# Interface substitutions in a nanobody directed at a cupin domain

The surface covered by the binder combined an acidic strand, an adjoining loop bearing leucine and valine, and nearby tryptophan, isoleucine and lysine side chains. It belonged to a cupin domain-containing protein from Lactobacillales, and the binder was a 114-residue nanobody (VHH).

Target sequence: MAFDFSDRGKKPVVENIVDWTKANENFRTTVWTGEKLQMTLMTIEPDDEMGLEVHKGIDQLYVIVSGNGTCQVGPAKDNFEVETEISEFSAVFVPANMWHNIINKGSEPLKMYTLYSDTDHLPGTVHKTREEAENDPNEQH

Starting binder: QVQLVESGGGLVQAEGSLRLSCLVSGDDVDLPGIGWYRQAPGKQREFVARIFTDGSISYADSVRGRFTISKDNSKKTLYLQMGSLQPEDTAVYYCRLNFMGIYWGQGTQVTVSS

Structure prediction before any mutation:
């Protein structure tokens, strides 16, 4: 019934990803950090956004579990090859070194899980709000 | 390094108007995700208005119709035109840039007298 949100990386874990993601109330909860794969659960509140960013050398996958939004992906911060609406079960593949953002202009939280092709966050990182993520010195890129 | 400097705050009578500016400086900075927040004494900082990276705009319900956010990318400046000001709008107003992380200005005080 209650989910374990601790980072259980490097141990086998079996969870229902949809229910797990919906139960997350934090902007980011890092739930599994392995040697080559890292998973987080994310919630973007209405009238907020993930934030325009680029991850060097790391592919990312974002899978929308609930809510609606707009994603942007492109080779430059002002040049998006992809700019489209996303919704439940949209999968957003972001190649390494591409700029990206996800925007929530809806009235409901936008909930997703993420996979990173390498470690992007310290194991067990939790940000209750987007501002905690942005102010965390361990999240400077 | 990126720096944000707000200006234009001051004392104004209820129903008055003010225009805030936020000058953004730093190498290779544009204004893709930028907005305004405010913090009244003893309260948490709250969202006021934002321009998203797709150019769309959101306002907090408490300011919709009274405040207008805009930007000038060539001048690296964000604006907030505040009209029909009420005592409840009294706060320190902060600009926030969301680009490779969050950057905050130091704030500008707006005081609305009744």
């Amino acid at each position: 019934m209650a989910f374990d949100f601790s980072d259980r990386g490097k141990k086998p874990v079996v969870e229902n990803i949809v229910d797990w993601t919906k139960a997350n109330e934090n902007f980011r909860t890092t739930v599994w950090t392995g040697e080559k794969l890292q998973m987080t659960l994310m919630t973007i509140e209405p009238d907020d956004e993930m934030g325009l960013e680029v991850h060097k050398g790391i592919d990312q996958l974002y899978v929308i579990v609930s809510g609606n939004g707009t994603c942007q992906v492109g080779p430059a911060k002002d040049n998006f090859e992809v700019e489209t609406e996303i919704s439940e079960f949209s999968a957003v593949f972001v190649p390494a070194n591409m700029w990206h953002n996800i925007i929530n202009k809806g009235s409901e939280p936008l909930k997703m899980y993420t996979l990173y092709s390498d470690t992007d966050h310290l194991p067990g990182t939790v940000h209750k709000t987007r501002e905690e993520a942005e102010n965390d010195p361990n999240e400077q890129h | 390094q990126v720096q944000l400097v707000e200006s234009g705050g001051g004392l104004v009578q209820a129903e008055g108007s003010l225009r805030l500016s936020c000058l953004v400086s730093g190498d290779d900075v544009d204004l893709p995700g930028i907005g305004w927040y405010r913090q009244a004494p003893g309260k948490q900082r709250e969202f006021v208005a934002r321009i998203f990276t797709d150019g769309s705009i959101s306002y907090a319900d408490s300011v919709r119709g009274r405040f207008t956010i805009s930007k000038d990318n060539s001048k690296k400046t964000l604006y907030l035109q505040m009209g029909s000001l009420q005592p409840e709008d009294t706060a320190v107003y902060y600009c926030r840039l969301n680009f490779m992380g969050i950057y905050w200005g130091q704030g500008t005080q707006v005081t609305v007298s009744s």

All structures and binding effects are computed estimates that await experimental confirmation. Residues are numbered sequentially along each chain, without an antibody numbering scheme. Each variant was built from, and compared with, the best design up to that point, called the working design.

## P32F and R50Y

Given P32F and R50Y, the binder was predicted to bind better. In CDR1, Pro32 had rested against target Leu52, and the larger Phe32 also reached target Lys77. In CDR2, Arg50 had bonded to the backbone of target Asp47 and paired with target Asp48, but lay near the like charge of target Arg130. Tyr50 instead lay against target Glu49 and hydrogen-bonded to it, while binder Thr53 exchanged a hydrogen bond to target Gln72 for one to Glu49.

Broader nonpolar contact and relief of repulsion may both have helped, although neither substitution was tested alone. Both entered the working design.

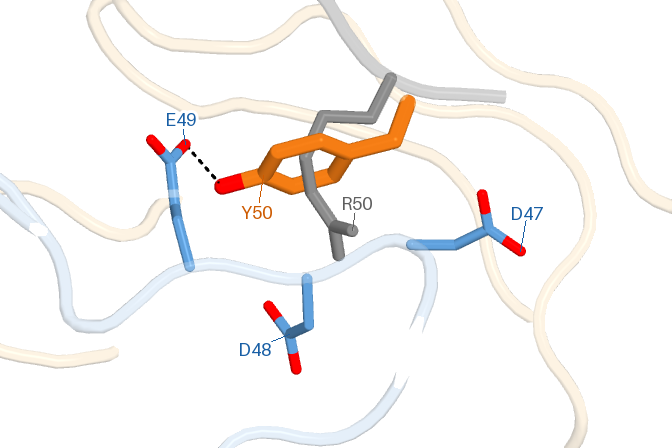
R50Y beside target Asp47, Asp48 and Glu49, with the old side chain gray, the new one orange and target residues blue. Dashes in these pictures mark polar contacts in a single prediction; the text follows the consensus of the predictions, so the two can differ.

## D30S and N98F

Incorporating D30S and N98F was predicted to reduce affinity sharply, and no reliable pose emerged. Binder Asp30 had formed a salt bridge with target Lys77, and Asn98 in CDR3 had hydrogen-bonded to the backbone of target Glu49 and Met50. Serine lacks the charge and phenylalanine the amide, so either loss could have mattered.

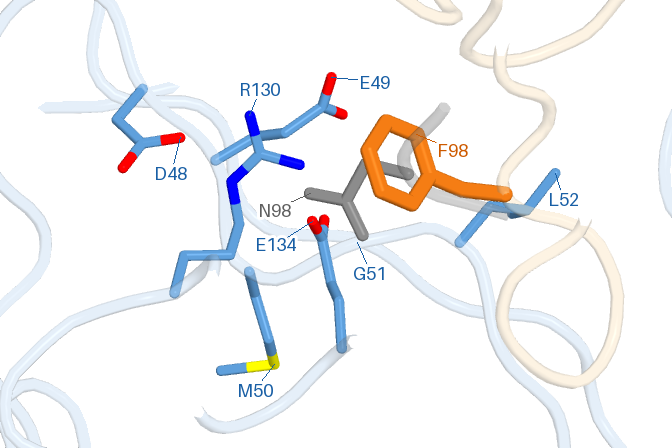
N98F near target Glu49, Met50, Gly51 and Leu52.

## D30I and M100G

With D30I and M100G present, the binder's hold was expected to loosen greatly, and its placement was uncertain. Isoleucine could not supply Asp30's charge. Met100 in CDR3 had bonded backbone to backbone with target Leu52 and nestled against target Glu53, Val54 and Trp99. Glycine removed that side chain and may have made the loop too flexible.

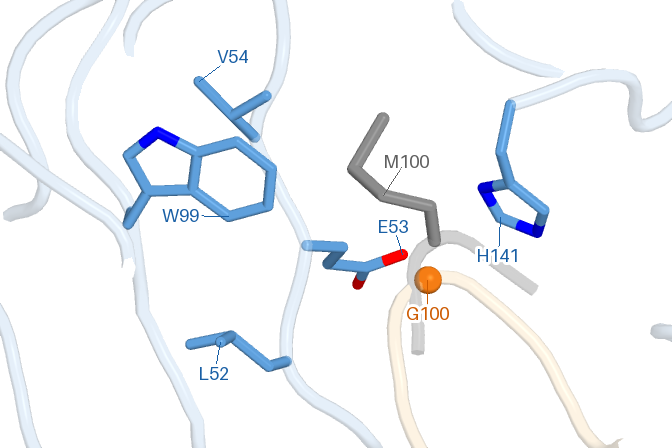
M100G beside target Leu52, Glu53, Val54 and Trp99.

## I102R

Given I102R, the binder was predicted to bind more strongly. Ile102 in CDR3 had leaned on target Arg130 and Glu134. In a shifted pose, Arg102 lay against target Phe27, formed a salt bridge with target Asp48 and hydrogen-bonded to the backbone of target Glu49. Binder Arg96 also no longer sat near target Arg130. A long, positive side chain apparently suited the acidic strand, and I102R joined the working design.

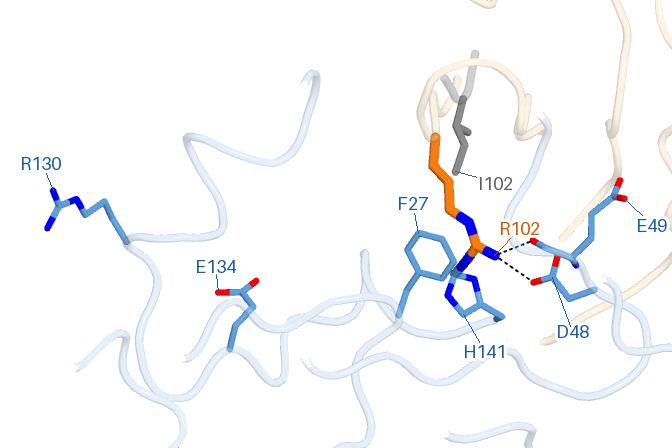
I102R among target Phe27, Asp48, Glu49, Arg130 and Glu134.

## F52N and R96Q

Incorporating F52N and R96Q lowered predicted affinity greatly and left no dependable pose. Binder Phe52 in CDR2 had spanned target Asp47, Asp48, Glu49, Ile103 and Lys105, while Arg96 in CDR3 had paired with Asp48. The neutral amides gave up both a broad ring and a charge, whose effects could not be separated.

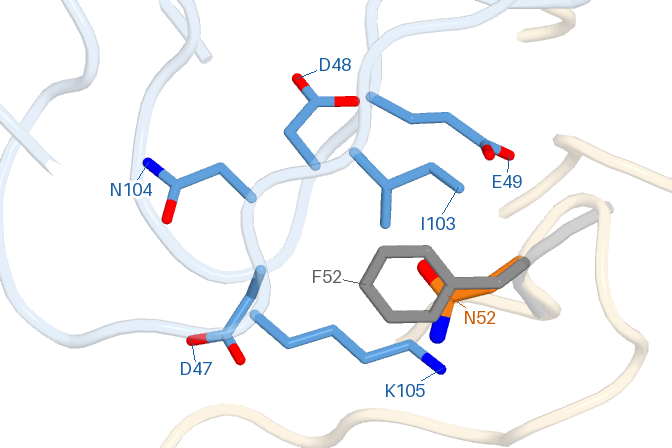
F52N, overlaid on the earlier pose, near target Asp47, Glu49, Ile103 and Lys105.

## F52S and F99H

With F52S and F99H present, the modelled hold weakened severely, and the complex could not be placed with confidence. Binder Phe99 in CDR3 had fitted against target Leu52, Lys77 and Trp99. Histidine is a more polar partner for that largely hydrophobic patch, and serine was probably too small to replace the Phe52 ring.

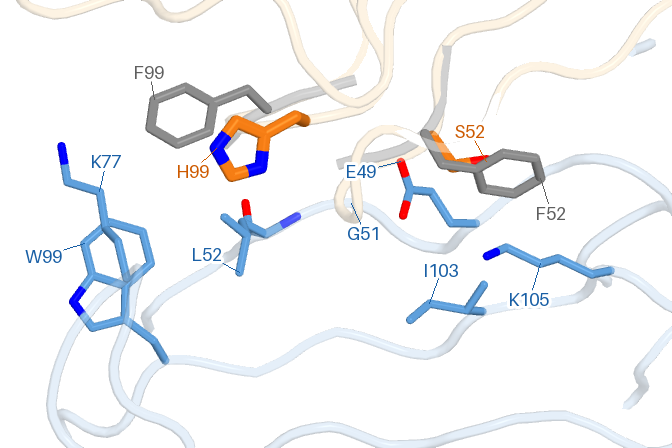
F52S and F99H, overlaid on the earlier pose, with target Glu49, Leu52, Trp99 and Ile103.

## T53E and S58Y

Given T53E and S58Y in CDR2, the binder was predicted to bind far worse, with no trustworthy pose. Thr53 had hydrogen-bonded to target Glu49, and Ser58 to target Asp47. Glutamate may have been repelled by the acidic strand, and tyrosine may have crowded a site that had held a small hydroxyl side chain.

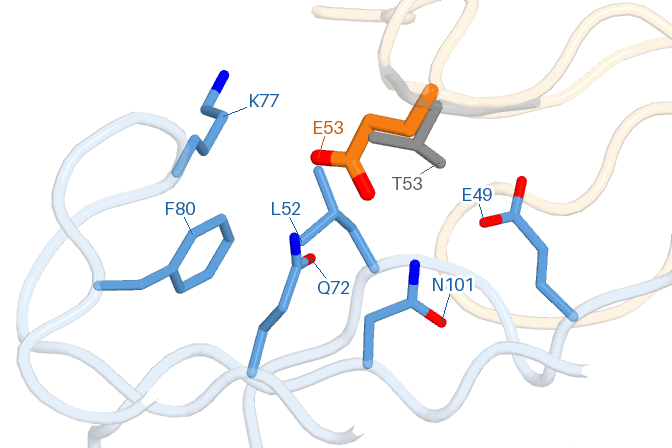
T53E, overlaid on the earlier pose, near target Glu49, Leu52, Gln72 and Asn101.

## D30V and R102A

Incorporating D30V and R102A was expected to cut affinity steeply, and the binding geometry was unresolved. Neither replacement could maintain a salt bridge, whether from binder Asp30 to target Lys77 or from binder Arg102 to target Asp48.

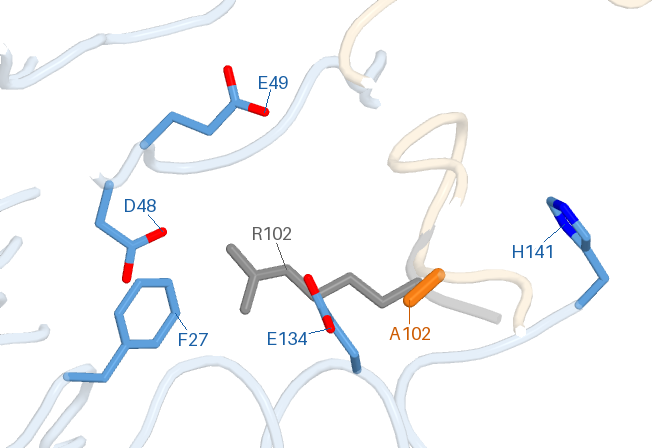
R102A near target Phe27, Asp48 and Glu49.

## Y50L

With Y50L present, the predicted hold loosened. The pose shifted, and binder Leu50 only grazed target Asp47 and Asp48, losing tyrosine's contact and hydrogen bond with target Glu49. Hydrophobic bulk alone therefore seemed insufficient at this position.

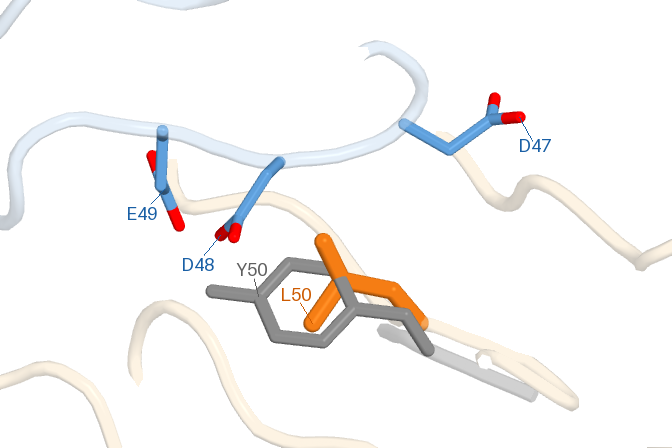
Y50L beside target Asp47, Asp48 and Glu49.

## F32I and F52D

Given F32I and F52D, the binder was computed to bind much more weakly and had no well-defined pose. Isoleucine may not have matched Phe32's reach across target Leu52 and Lys77. Aspartate replaced the binder's Phe52 ring with a negative charge, probably unwelcome beside the acidic strand.

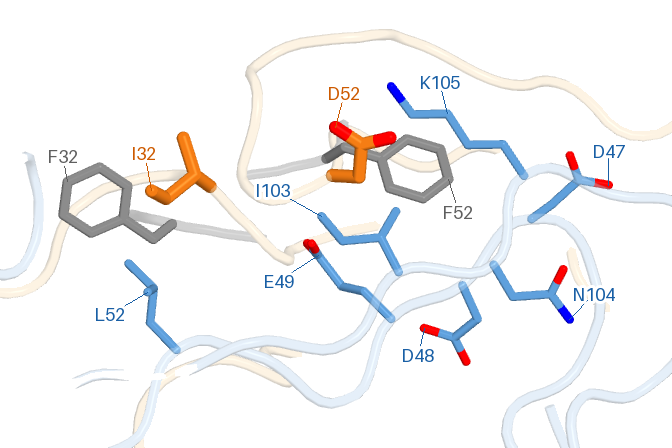
F52D and F32I, overlaid on the earlier pose, with target Asp47, Asp48, Glu49 and Leu52.

## F52Q and S58Y

Incorporating F52Q and S58Y reduced predicted affinity markedly, without a credible pose. Glutamine lacked the flat face that binder Phe52 had presented to the acidic strand and target Ile103. Tyr58 may also have disrupted the close fit against target Asp47.

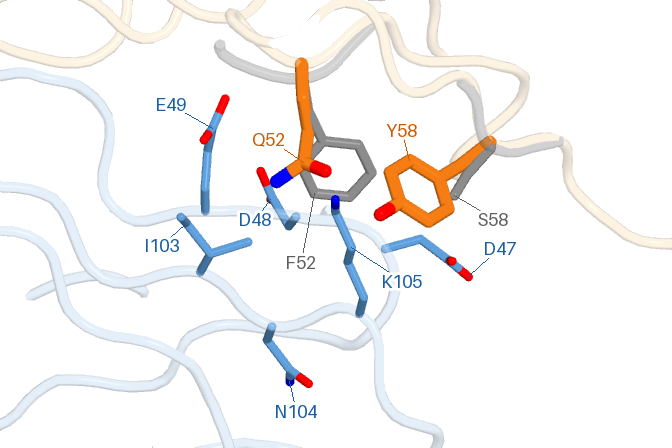
F52Q and S58Y, overlaid on the earlier pose, near target Asp47, Glu49 and Ile103.

## D30T

With D30T present, the binder's hold was predicted to slacken. Thr30 only brushed target Lys77, the pose shifted, and binder Ser58 lost its close fit against target Asp47. This isolated substitution suggested that the Asp30 salt bridge contributed, although the decline was smaller than when position 30 changed alongside another residue.

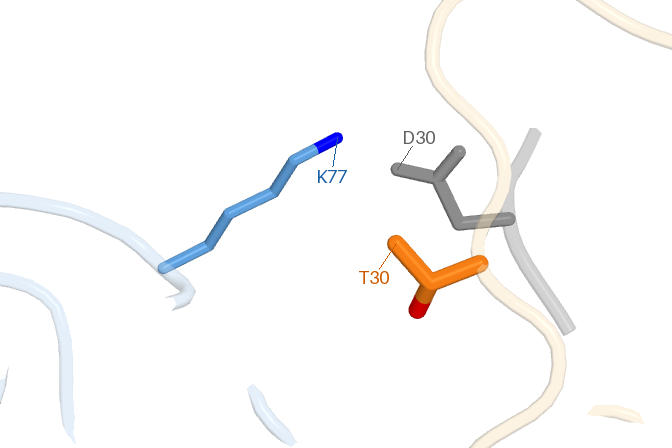
D30T beside target Lys77.

## F52D and F99D

Given F52D and F99D, the binder was expected to bind far less well, and no convincing complex was obtained. Carboxylates replaced rings that had faced the target's acidic strand and its Leu52–Trp99 patch. Charge repulsion and lost hydrophobic contact were both plausible causes.

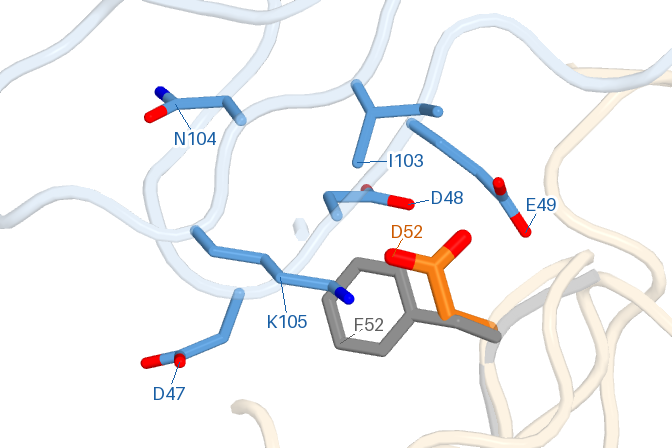
F52D, overlaid on the earlier pose, near target Asp47, Asp48, Glu49 and Ile103.

## F52S and S58L

Incorporating F52S and S58L caused a large predicted loss of affinity and left the pose in doubt. Serine offered little of binder Phe52's contact surface, and leucine had no hydroxyl to continue Ser58's hydrogen bond with target Asp47.

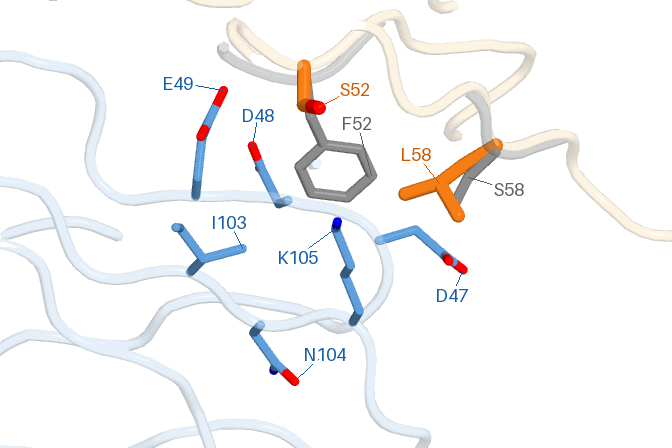
F52S and S58L, overlaid on the earlier pose, near target Asp47, Glu49 and Lys105.

## M100H

With M100H present, the computed hold loosened greatly. In a shifted pose, binder His100 kept the backbone bond to target Leu52 and the contact with target Trp99, but lost target Glu53 and Val54. Methionine's flexible, nonpolar chain probably fitted this surface better than a rigid, polar ring.

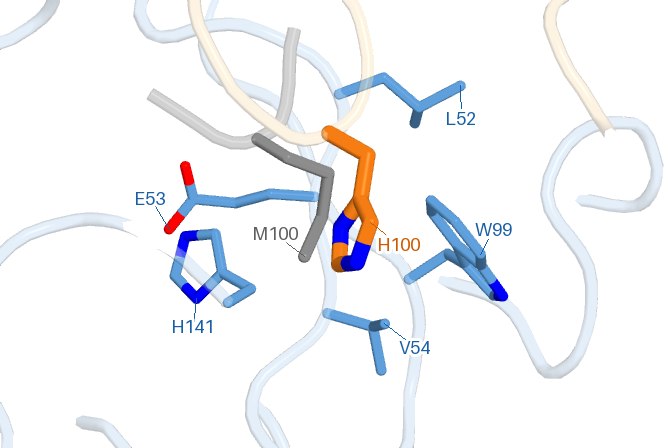
M100H beside target Leu52, Glu53, Val54 and Trp99.

## R102S

Given R102S, the binder was predicted to bind much worse. The pose shifted, and Ser102 hydrogen-bonded to target Glu134 in place of arginine's contacts with target Phe27, Asp48 and Glu49. Binder Arg96 again approached the like charge of target Arg130. A new salt bridge from binder framework Arg45 to target Glu131 apparently did not compensate.

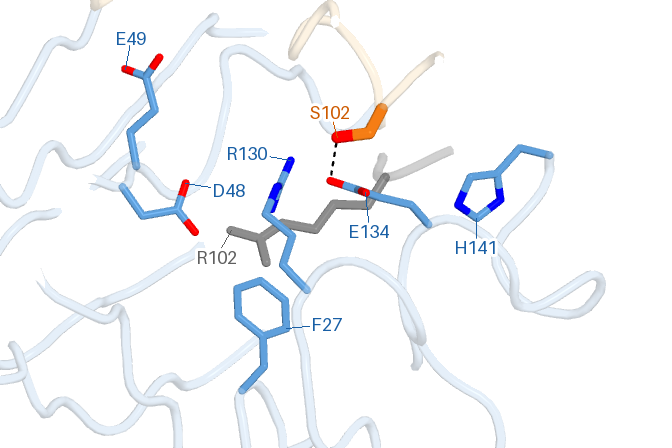
R102S among target Phe27, Asp48, Glu49 and Glu134.

## R102W

Incorporating R102W was predicted to lower affinity substantially. Binder Trp102 retained contact with target Phe27 and reached target His141, but lost the bonds to target Asp48 and Glu49. Together with R102S, this suggested that arginine's charge and hydrogen bonding mattered more than its size.

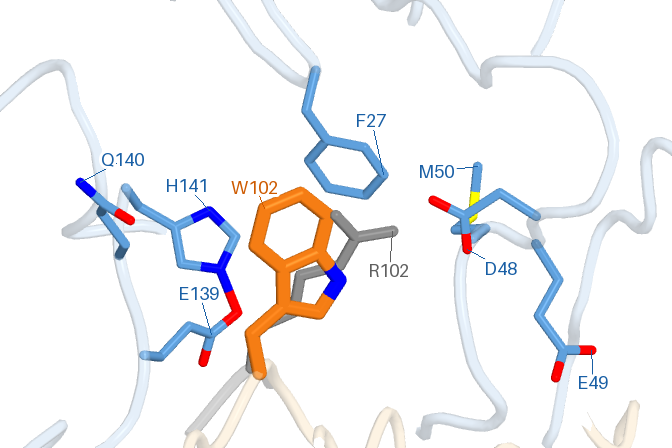
R102W near target Phe27, Asp48, Glu49 and His141.

## F52H and D54G

With F52H and D54G present, the expected hold weakened sharply, and no pose could be assigned reliably. Histidine offered a smaller, more polar ring than binder Phe52, while glycine removed the CDR2 salt bridge between Asp54 and target Lys105. Either change could have been responsible.

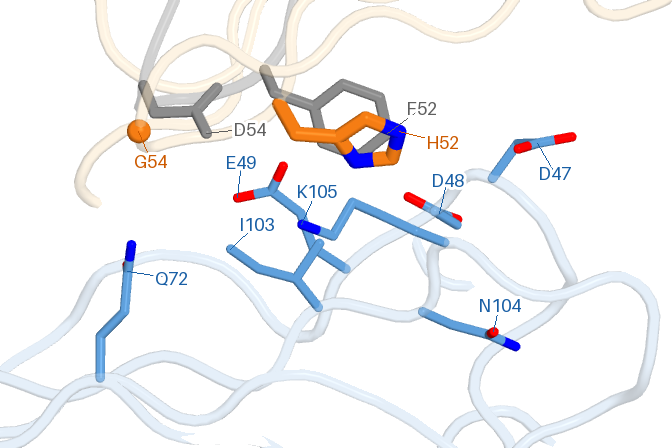
F52H and D54G near target Asp47, Glu49, Ile103 and Lys105.

## The resulting design

The best design overall carried P32F, R50Y and I102R. Its predicted binding was far better than that of the starting binder, and its interface was modelled with moderate confidence.

Final binder: QVQLVESGGGLVQAEGSLRLSCLVSGDDVDLFGIGWYRQAPGKQREFVAYIFTDGSISYADSVRGRFTISKDNSKKTLYLQMGSLQPEDTAVYYCRLNFMGRYWGQGTQVTVSS

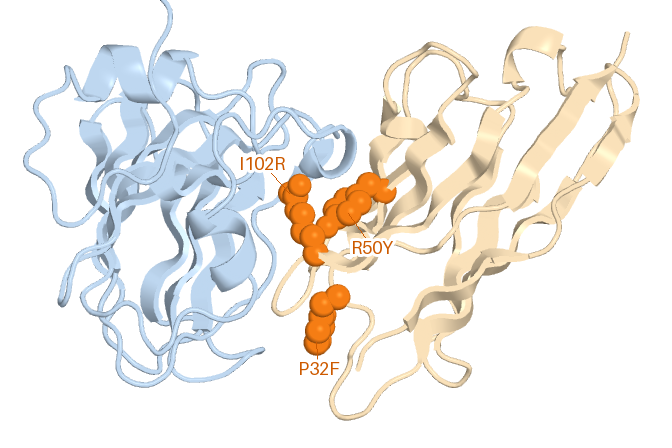
The final complex, with the target pale blue, the binder pale orange and side chains that differ from the start as orange spheres.

## What the target favored

Along the target's acidic Asp47–Glu49 strand, the predictions favored positive charges and hydrogen-bond donors: binder Arg102 and Arg96 for Asp48, Tyr50 and Thr53 for Glu49, Ser58 for Asp47, and Asn98 for the backbone. The target's Leu52–Trp99 patch was best served by binder Phe32, Phe99 and the flexible Met100. Binder Asp30 and Asp54 complemented target Lys77 and Lys105.

Single substitutions gave the clearest support for Arg102, Met100, Tyr50 and Asp30, and the other preferences rested on paired changes. Every variant lacking binder Phe52 fared far worse, although each also carried a second substitution.

The predictions argued against removing the salt bridges of the final design, exchanging its nonpolar side chains for small or polar ones, adding carboxylates beside the acidic strand, or enlarging binder Ser58.